The starting design is a nanobody modelled against a helical face of an ANTAR domain-containing protein from Pseudonocardiaceae.

Target sequence: MSEFEAELRNKVAEAERTLHEARQAGHDYEIHLHTARIRDLLDLATRHGIDTTGWIAAALLENSGTGC

Starting design: QLQLQESGPGLVKPSETLSLTCTVSGGSVISFLYDWGWIRQPPGKGLEWIGHIFFGGRAYYNPSLENRVTISVDTSKNQFSLKLSSVTAADTAVYYCARFDLGKSSGPLGGIDYRGQGTLVTVSS

This is the structural model for those sequences.
């Protein structure tokens, strides 16, 4: 696993934790912030040819909003 | 060592656009691990998050300001900037540019690991 891939995966894991904390606290803006951040990180990884399967539970992103 | 320095006019007339630039030295504004952005502190009040931008992604703004604020990056100068339109006296504050590590806190203010010295911007006729 490349250092770049490992760092991206760590950032996704950190954002998942902060999203979970925001949901537990009911902080709607922070939920949207971290959900969008996770999507941006996954998009960046995909643009670099990284398979992000299993990095984050899909249900976590679905509960944060609907969109494309 | 990473350093951030604010620059721009210290006095802005009401209804005009406040414009500030942050120069990054000792590191690159092109980073996939951090966000770059702005906070402010009105006189006698606490810190207020304005927004930040992820290079290669989107900008995130405080909902109370989002209709008036734009943050952008100039990679050729290793700088990022703030534009806040339609200012009033309520926008008088010390403005800081900052680097954000969003994995350290669910709230944006808690994720700041480097910050500039700050620059006072006064909105006055």
């Amino acid at each position: 696993m490349s250092e770049f891939e490992a760092e991206l995966r760590n950032k996704v894991a950190e954002a998942e934790r902060t999203l979970h904390e925001a949901r537990q606290a009911g902080h709607d803006y922070e939920i949207h912030l971290h959900t969008a951040r996770i999507r941006d990180l996954l998009d960046l990884a995909t643009r670099h040819g990284i398979d992000t399967t299993g990095w984050i539970a899909a249900a976590l992103l679905e509960n944060s909003g609907t969109g494309c | 060592q990473l350093q951030l320095q604010e620059s721009g006019p210290g006095l802005v007339k009401p209804s005009e656009t406040l414009s500030l630039t942050c120069t990054v030295s000792g590191g690159s504004v092109i980073s996939f691990l951090y966000d770059w952005g702005w906070i402010r502190q009105p006189p006698g009040k606490g810190l207020e998050w304005i927004g930040h931008i992820f290079f290669g992604g989107r900008a995130y703004y405080n909902p109370s300001l989002e209709n008036r604020v734009t943050i952008s990056v100039d990679t050729s100068k290793n700088q990022f900037s703030l534009k806040l339109s339609s200012v009033t006296a309520a926008d008088t504050a010390v403005y800081y540019c900052a680097r954000f590590d969003l994995g350290k806190s669910s709230g944006p203010l808690g994720g700041i690991d480097y910050r500039g010295q700050g620059t006072l911007v006064t909105v006055s006729s």

Numbering is sequential along each chain, not by an antibody scheme. In CDR1, binder Phe32 rests against target Phe4 and Leu44, and binder Asp35 pairs with target Arg37. CDR2 reaches from target Tyr29 to Arg47, while CDR3 meets target Lys11, Arg17, Glu30, His34 and Arg37. All structures and binding outcomes here are computed, not measured.

Each variant edits the incumbent, the best binder so far, and its edits carry forward only if it replaces that design.

## Variant 1: Arg58Trp

Problem: Binder Arg58, in CDR2, forms a salt bridge with target Asp40. What's the likely effect of Arg58Trp?

Solution: Likely a loss in binding. The variant cannot be placed reliably on the target. A bulky indole may fit poorly where a polar partner for target Asp40 sat.

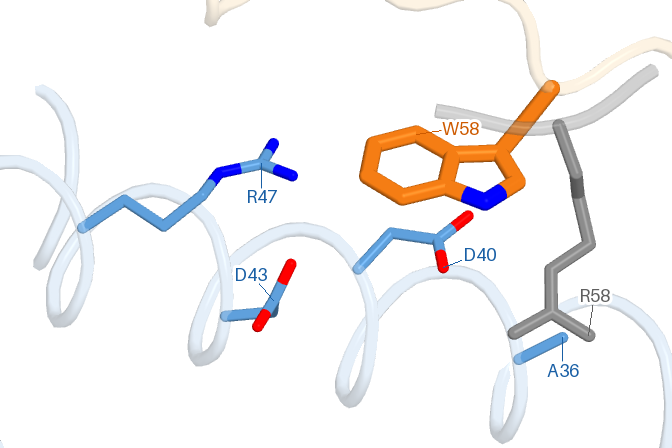
Arg58Trp near target Asp40 and Arg47, with the old side chain gray, the new one orange and target residues blue. Throughout, dashed lines are the polar contacts of just the one model drawn; the discussion ignores those that don't recur across predictions.

## Variant 2: Arg58Thr

Problem: Arg58Thr replaces the same partner of target Asp40 with a small hydroxyl-bearing residue. Which binds more tightly, variant or incumbent?

Solution: Neither; they are predicted to be equivalent, so the incumbent stays. Threonine hydrogen-bonds to target Asp40 through both side chain and backbone, which may make up for the salt bridge.

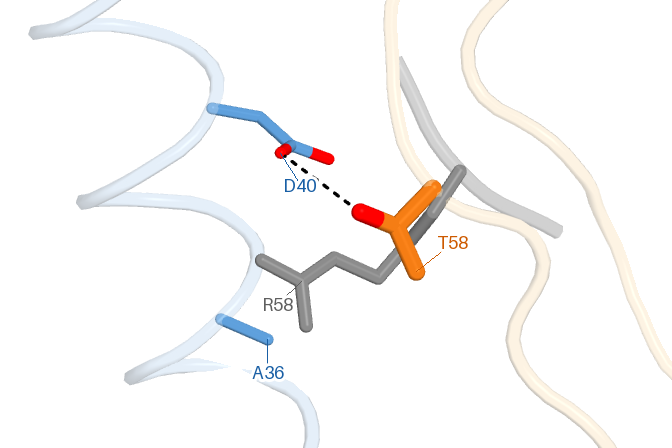
Arg58Thr beside target Ala36 and Asp40.

## Variant 3: Ser106Arg

Problem: Binder Ser106, in CDR3, hydrogen-bonds to target Glu30 and has a backbone bond to target His34. Were the binder to carry Ser106Arg, how would it fare?

Solution: Likely on par with the incumbent, which stays. Arginine keeps the backbone bond, forms a salt bridge with target Glu30 and touches target Glu21 and Ala22. The cost of ordering a long side chain may cancel these gains.

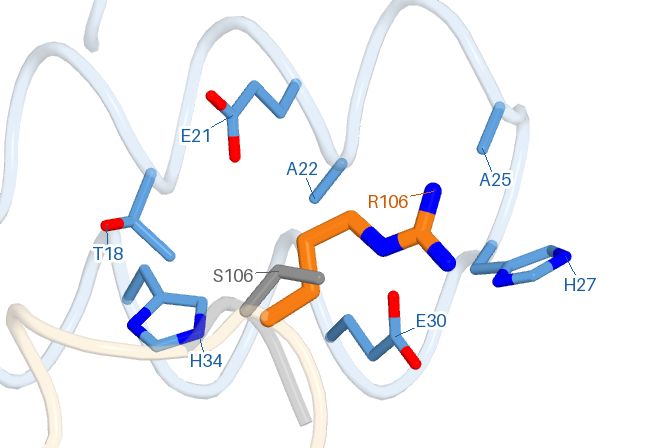
Ser106Arg among target Glu21, Ala22, Glu30 and His34.

## Variant 4: Leu102Asp

Problem: Binder Leu102, in CDR3, lies against target Arg37. Is Leu102Asp expected to keep, gain or lose binding?

Solution: It is likely to lose binding, and no dependable pose emerges. Although the charges are complementary, this position probably needs nonpolar contact with the arginine.

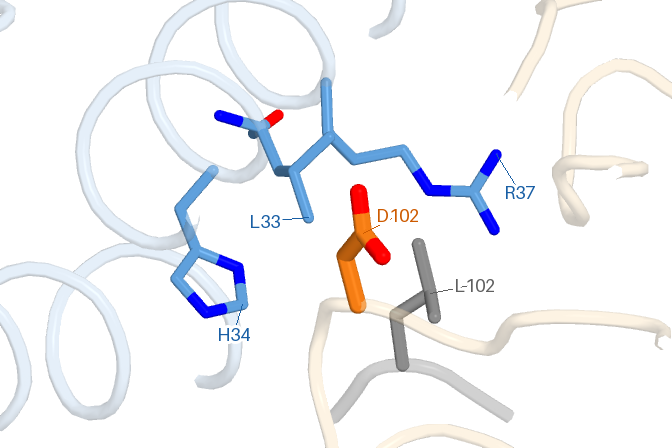
Leu102Asp near target Leu33, His34 and Arg37.

## Variant 5: Tyr60Phe

Problem: Binder Tyr60, in CDR2, touches target Leu33 and hydrogen-bonds to target Asp40. Suppose Tyr60Phe is introduced: what happens to binding?

Solution: It likely improves, making this the new incumbent. The hydrogen bond is gone, but the ring now nestles among target Tyr29, His32, Leu33 and Ala36. Shedding the hydroxyl apparently lets it settle into a largely nonpolar patch. Binder Phe32 also gains contact with target Lys11 and Leu41.

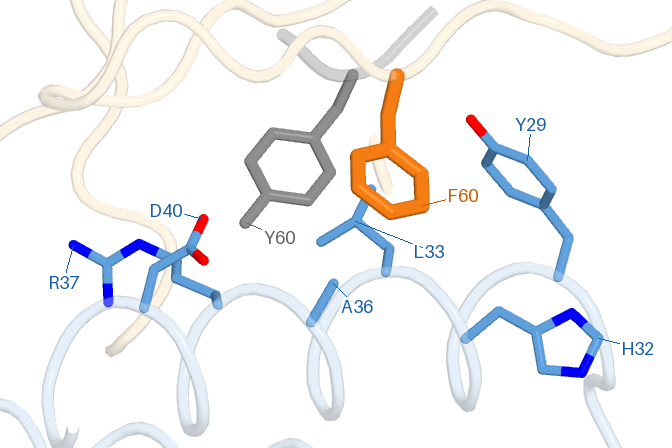
Tyr60Phe with target Tyr29, His32, Leu33, Ala36 and Asp40.

## Variant 6: Ile30Ser

Problem: Binder Ile30, in CDR1, has no persistent contact with the target. Tighter or looser binding after Ile30Ser?

Solution: Tighter, by prediction, and the edit carries forward. Serine makes no lasting contact either, and binder Pro63 loses touch with target Tyr29, so the contacts do not explain the gain.

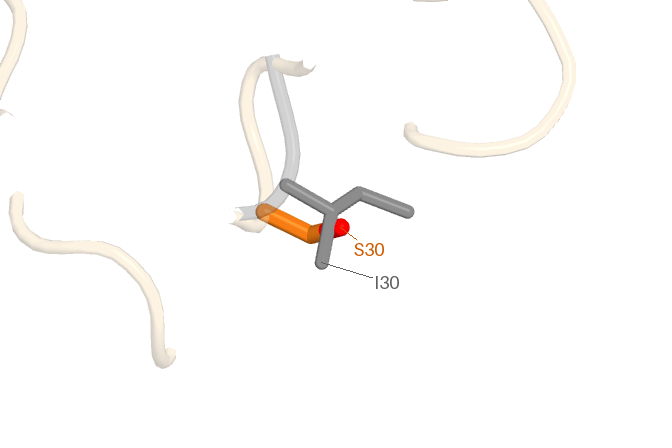
Ile30Ser, with no target residue near enough to draw.

## Variant 7: Edits in CDR2 and CDR3

Problem: In the incumbent, binder Gly56 and Gly111 have no stable target contact. Binder Lys104 grazes target Glu14 and Thr18, and binder Gly107 grazes target Glu30. What's the likely effect of combining Gly56Asp, Lys104Leu, Gly107Ser and Gly111Ala?

Solution: Likely a gain in binding, and all four edits join the incumbent. The new residues add little directly, and the aspartate even approaches like-charged target Asp40. However, binder Arg58 gains contact with target Ala36, as do binder Tyr61 and Pro63 with target Tyr29. Replacing glycines may steady the loops, but no single edit can be credited.

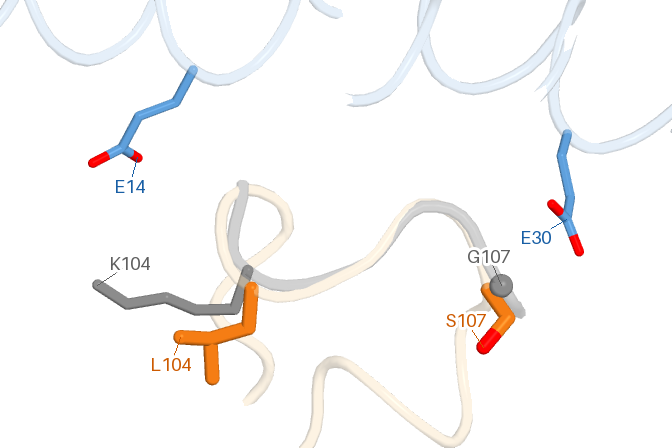
Lys104Leu and Gly107Ser with target Glu14 and Glu30.

## Variant 8: Positions 60, 103, 106 and 107

Problem: Binder Phe60 sits in the patch around target Leu33. In CDR3, Gly103 has a backbone bond to target Arg17, while binder Ser106 bonds to target Glu30 and binder Ser107 skims it. Which binds more tightly, the incumbent or a variant with Phe60Tyr, Gly103Tyr, Ser106Thr and Ser107His?

Solution: The incumbent, by a wide predicted margin. The CDR3 replacements add packing, but binder Tyr60 leaves target Tyr29 and His32 and bonds to target Asp40 again. Undoing Tyr60Phe plausibly contributes, though its share is unknown.

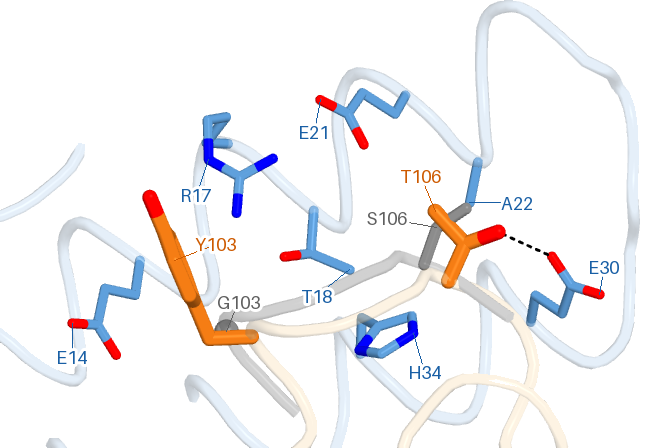
Ser106Thr and Gly103Tyr with target Glu14, Arg17, Glu30 and His34.

## Variant 9: Asp101Arg

Problem: Binder Asp101, in CDR3, pairs with target Lys11 but lies near like-charged target Glu14. How would a binder carrying Asp101Arg fare?

Solution: Likely far worse than the incumbent. Arginine reverses the arrangement, pairing with the glutamate and facing the lysine's positive charge. The bridge to target Lys11 appears to be the more valuable one.

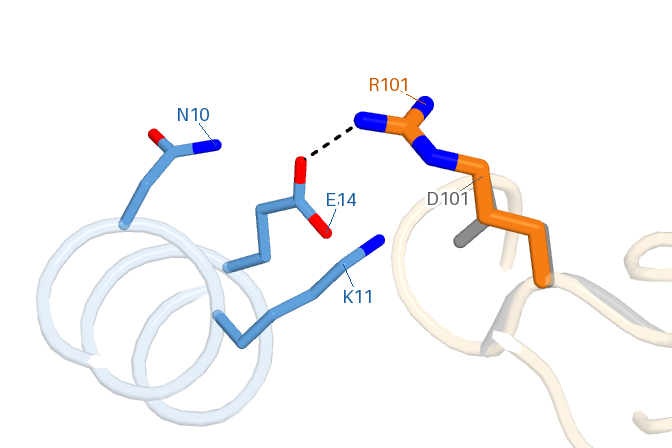
Asp101Arg beside target Lys11 and Glu14.

## Variant 10: Positions 60, 106, 107 and 113

Problem: Binder Phe60 contacts target Tyr29 and its neighbours, binder Ser106 and Ser107 lie by target Glu30, and Asp113 in CDR3 has no regular target partner. Should Phe60Gln, Ser106Pro, Ser107Gly and Asp113Ala together keep, gain or lose binding?

Solution: A large loss is likely, and the model finds no convincing pose. Removing the aromatic ring could hurt, as could proline's lack of a backbone NH, but the effects cannot be separated.

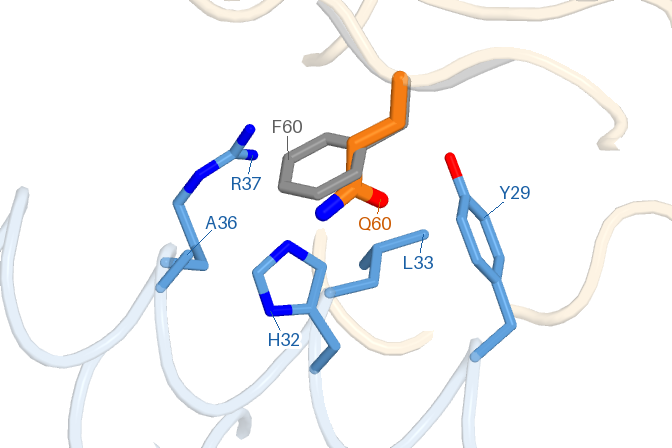
Phe60Gln, overlaid on the earlier design's pose, with target Tyr29, His32, Leu33 and Ala36.

## Variant 11: Asp56Lys

Problem: Binder Asp56, in CDR2, sits near like-charged target Asp40. Suppose Asp56Lys is introduced: what happens to binding?

Solution: It probably weakens sharply. Lysine ends up close to target Arg47, exchanging one like-charge pairing for another. That arginine may matter more here than the neighbouring aspartate.

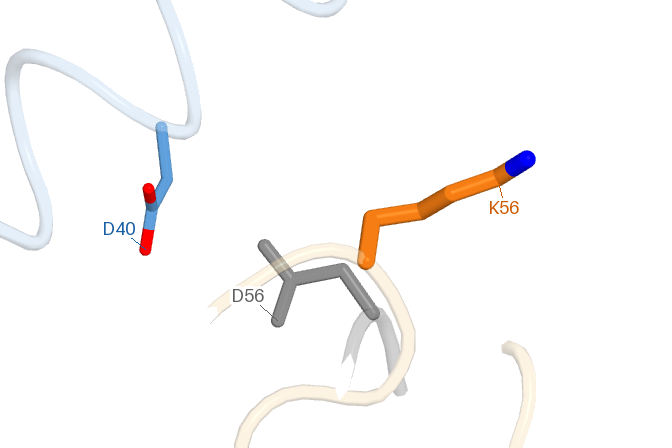
Asp56Lys near target Asp40.

## Variant 12: Positions 54, 102, 103 and 106

Problem: Binder Phe54 (CDR2) and Leu102 press on target Arg37, while binder Gly103 and Ser106 have backbone bonds to target Arg17 and His34, respectively. Tighter or looser after Phe54Val, Leu102Ile, Gly103Asp and Ser106Ile?

Solution: Much looser, by prediction. Both isoleucines maintain packing, but valine no longer reaches target Arg37. The new aspartate pairs with target Lys11 and Arg37, which lose their bonds to binder Leu33 and Asp35. It may compete for established partners, though any of the edits could contribute.

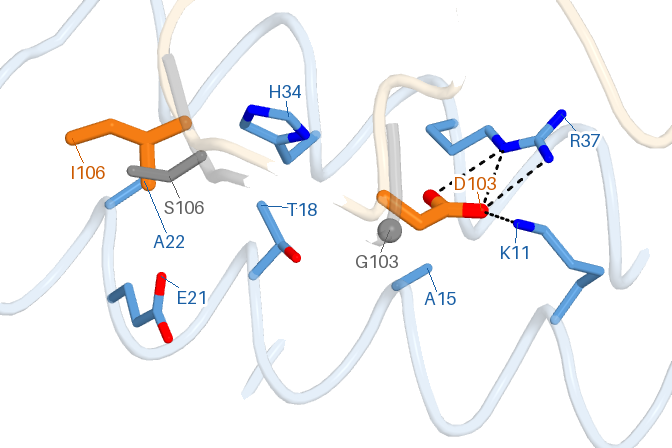
Ser106Ile and Gly103Asp with target Lys11, Thr18, His34 and Arg37.

## Variant 13: Pro108Ala

Problem: Binder Pro108, in CDR3, only brushes target Glu30. What's the likely effect of Pro108Ala?

Solution: Likely a large loss in binding. Alanine brushes the same residue, but binder Phe32 and Arg58 lose some packing. Proline's rigidity may hold the loop in a shape that supports the wider interface.

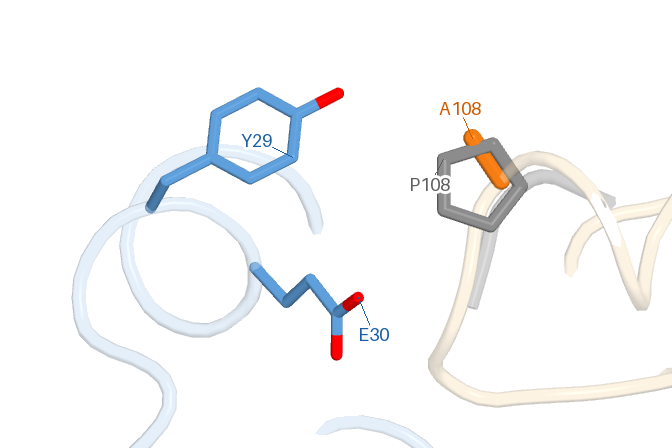
Pro108Ala near target Tyr29 and Glu30.

## Variant 14: Asp35Ser

Problem: Binder Asp35, in CDR1, forms a salt bridge with target Arg37. Compare Asp35Ser with the incumbent: which binds more tightly?

Solution: The incumbent is predicted to bind far more tightly. Serine holds no consistent target contact, and packing thins at binder Phe32, Arg58 and Phe60. A short, neutral side chain seemingly cannot replace the charge pair.

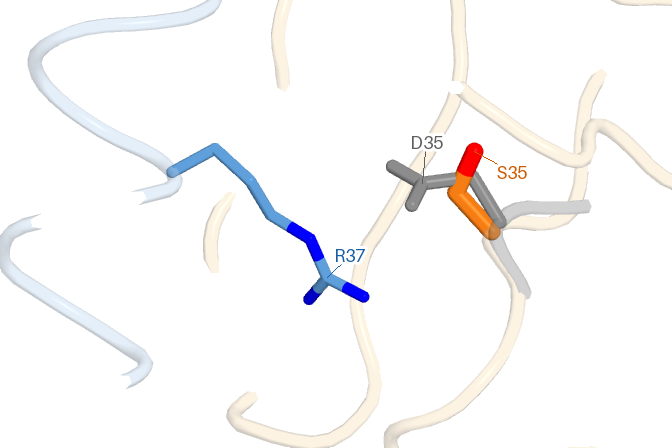
Asp35Ser beside target Arg37.

## Variant 15: Leu102Gln

Problem: Binder Leu102 rests on target Arg37. Were the binder to carry Leu102Gln, how would it fare?

Solution: Likely worse than the incumbent. Glutamine still touches the arginine, but binder His52 loses contact with target Leu33. Together with Leu102Asp, this suggests a preference for a nonpolar side chain.

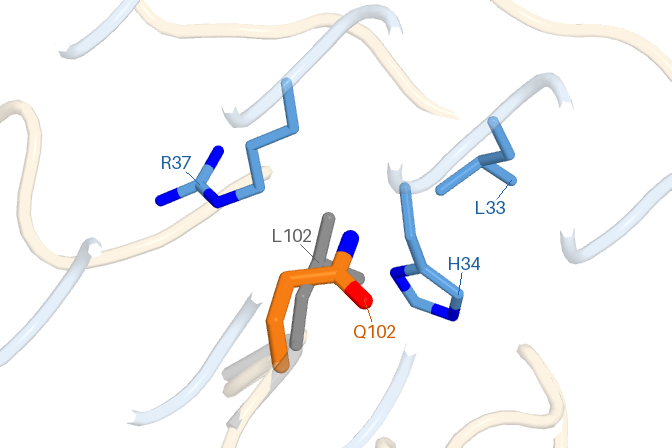
Leu102Gln near target Leu33, His34 and Arg37.

## Variant 16: Ser106Gln

Problem: Binder Ser106 touches target Thr18 and Ala22 and bonds to target Glu30 and His34. Is Ser106Gln expected to keep, gain or lose binding?

Solution: Likely to keep it, leaving the incumbent in place. Glutamine hydrogen-bonds to target His27 instead of Glu30 and retains the backbone bond to target His34. As with arginine, that preserved bond may explain the tolerance.

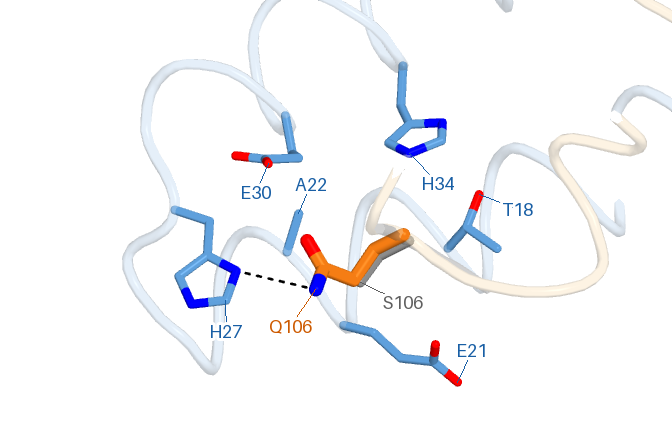
Ser106Gln among target Thr18, His27, Glu30 and His34.

## Variant 17: Ser105Asn

Problem: Binder Ser105, in CDR3, lightly contacts target Thr18, Glu21 and His34. Suppose Ser105Asn is introduced: what happens to binding?

Solution: It probably weakens. Asparagine skims only target Thr18 and His34, and binder Arg58 loses its packing against target Asp40. These small shifts offer no clear cause.

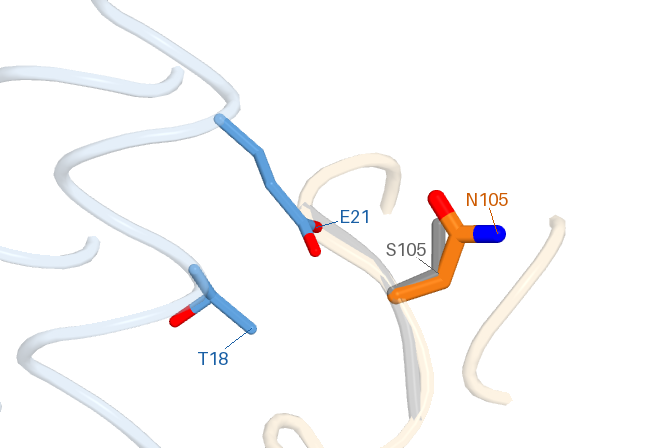
Ser105Asn near target Thr18 and Glu21.

## Variant 18: Phe32Gln

Problem: Binder Phe32, in CDR1, is surrounded by target Phe4, Glu7, Leu8, Lys11, Leu41 and Leu44. Tighter or looser binding after Phe32Gln?

Solution: Far looser, by prediction, with no trustworthy pose. A polar amide is presumably a poor substitute for an aromatic ring in this mostly hydrophobic pocket.

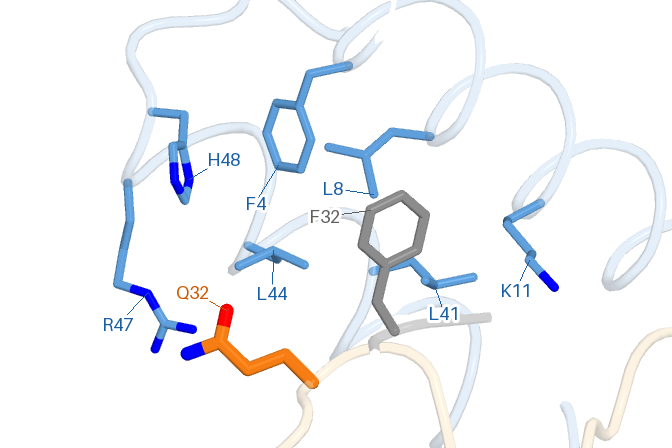
Phe32Gln among target Phe4, Leu8, Lys11, Leu41 and Leu44.

## What the target wants

The best design is variant 7, which carries Ile30Ser, Gly56Asp, Tyr60Phe, Lys104Leu, Gly107Ser and Gly111Ala. Its interface is modelled with confidence, and it is predicted to bind far better than the starting design.

Final design: QLQLQESGPGLVKPSETLSLTCTVSGGSVSSFLYDWGWIRQPPGKGLEWIGHIFFDGRAFYNPSLENRVTISVDTSKNQFSLKLSSVTAADTAVYYCARFDLGLSSSPLGAIDYRGQGTLVTVSS

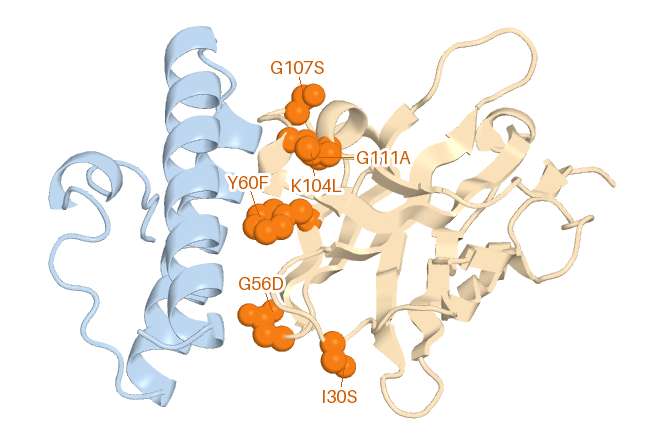
The final complex, with the target pale blue, the binder pale orange and side chains that differ from the start as orange spheres.

The predictions favor two aromatic anchors: binder Phe32 in the pocket around target Phe4 and Leu44, and binder Phe60, without a hydroxyl, against target Tyr29 and Leu33. They also favor acidic residues at binder positions 35 and 101 to pair with target Arg37 and Lys11, and nonpolar binder Leu102 alongside that arginine.

On the binder, position 58 accepts arginine or threonine as a partner for target Asp40, and position 106 accepts serine, arginine or glutamine. Binder Ser30, Ser105 and Pro108 are preferred to the alternatives tried, despite little direct contact. The changes to avoid in the binder are polar replacements at 32 or 102, positive charge at 56 or 101, tryptophan at 58, and loss of the acid at 35 or the proline at 108.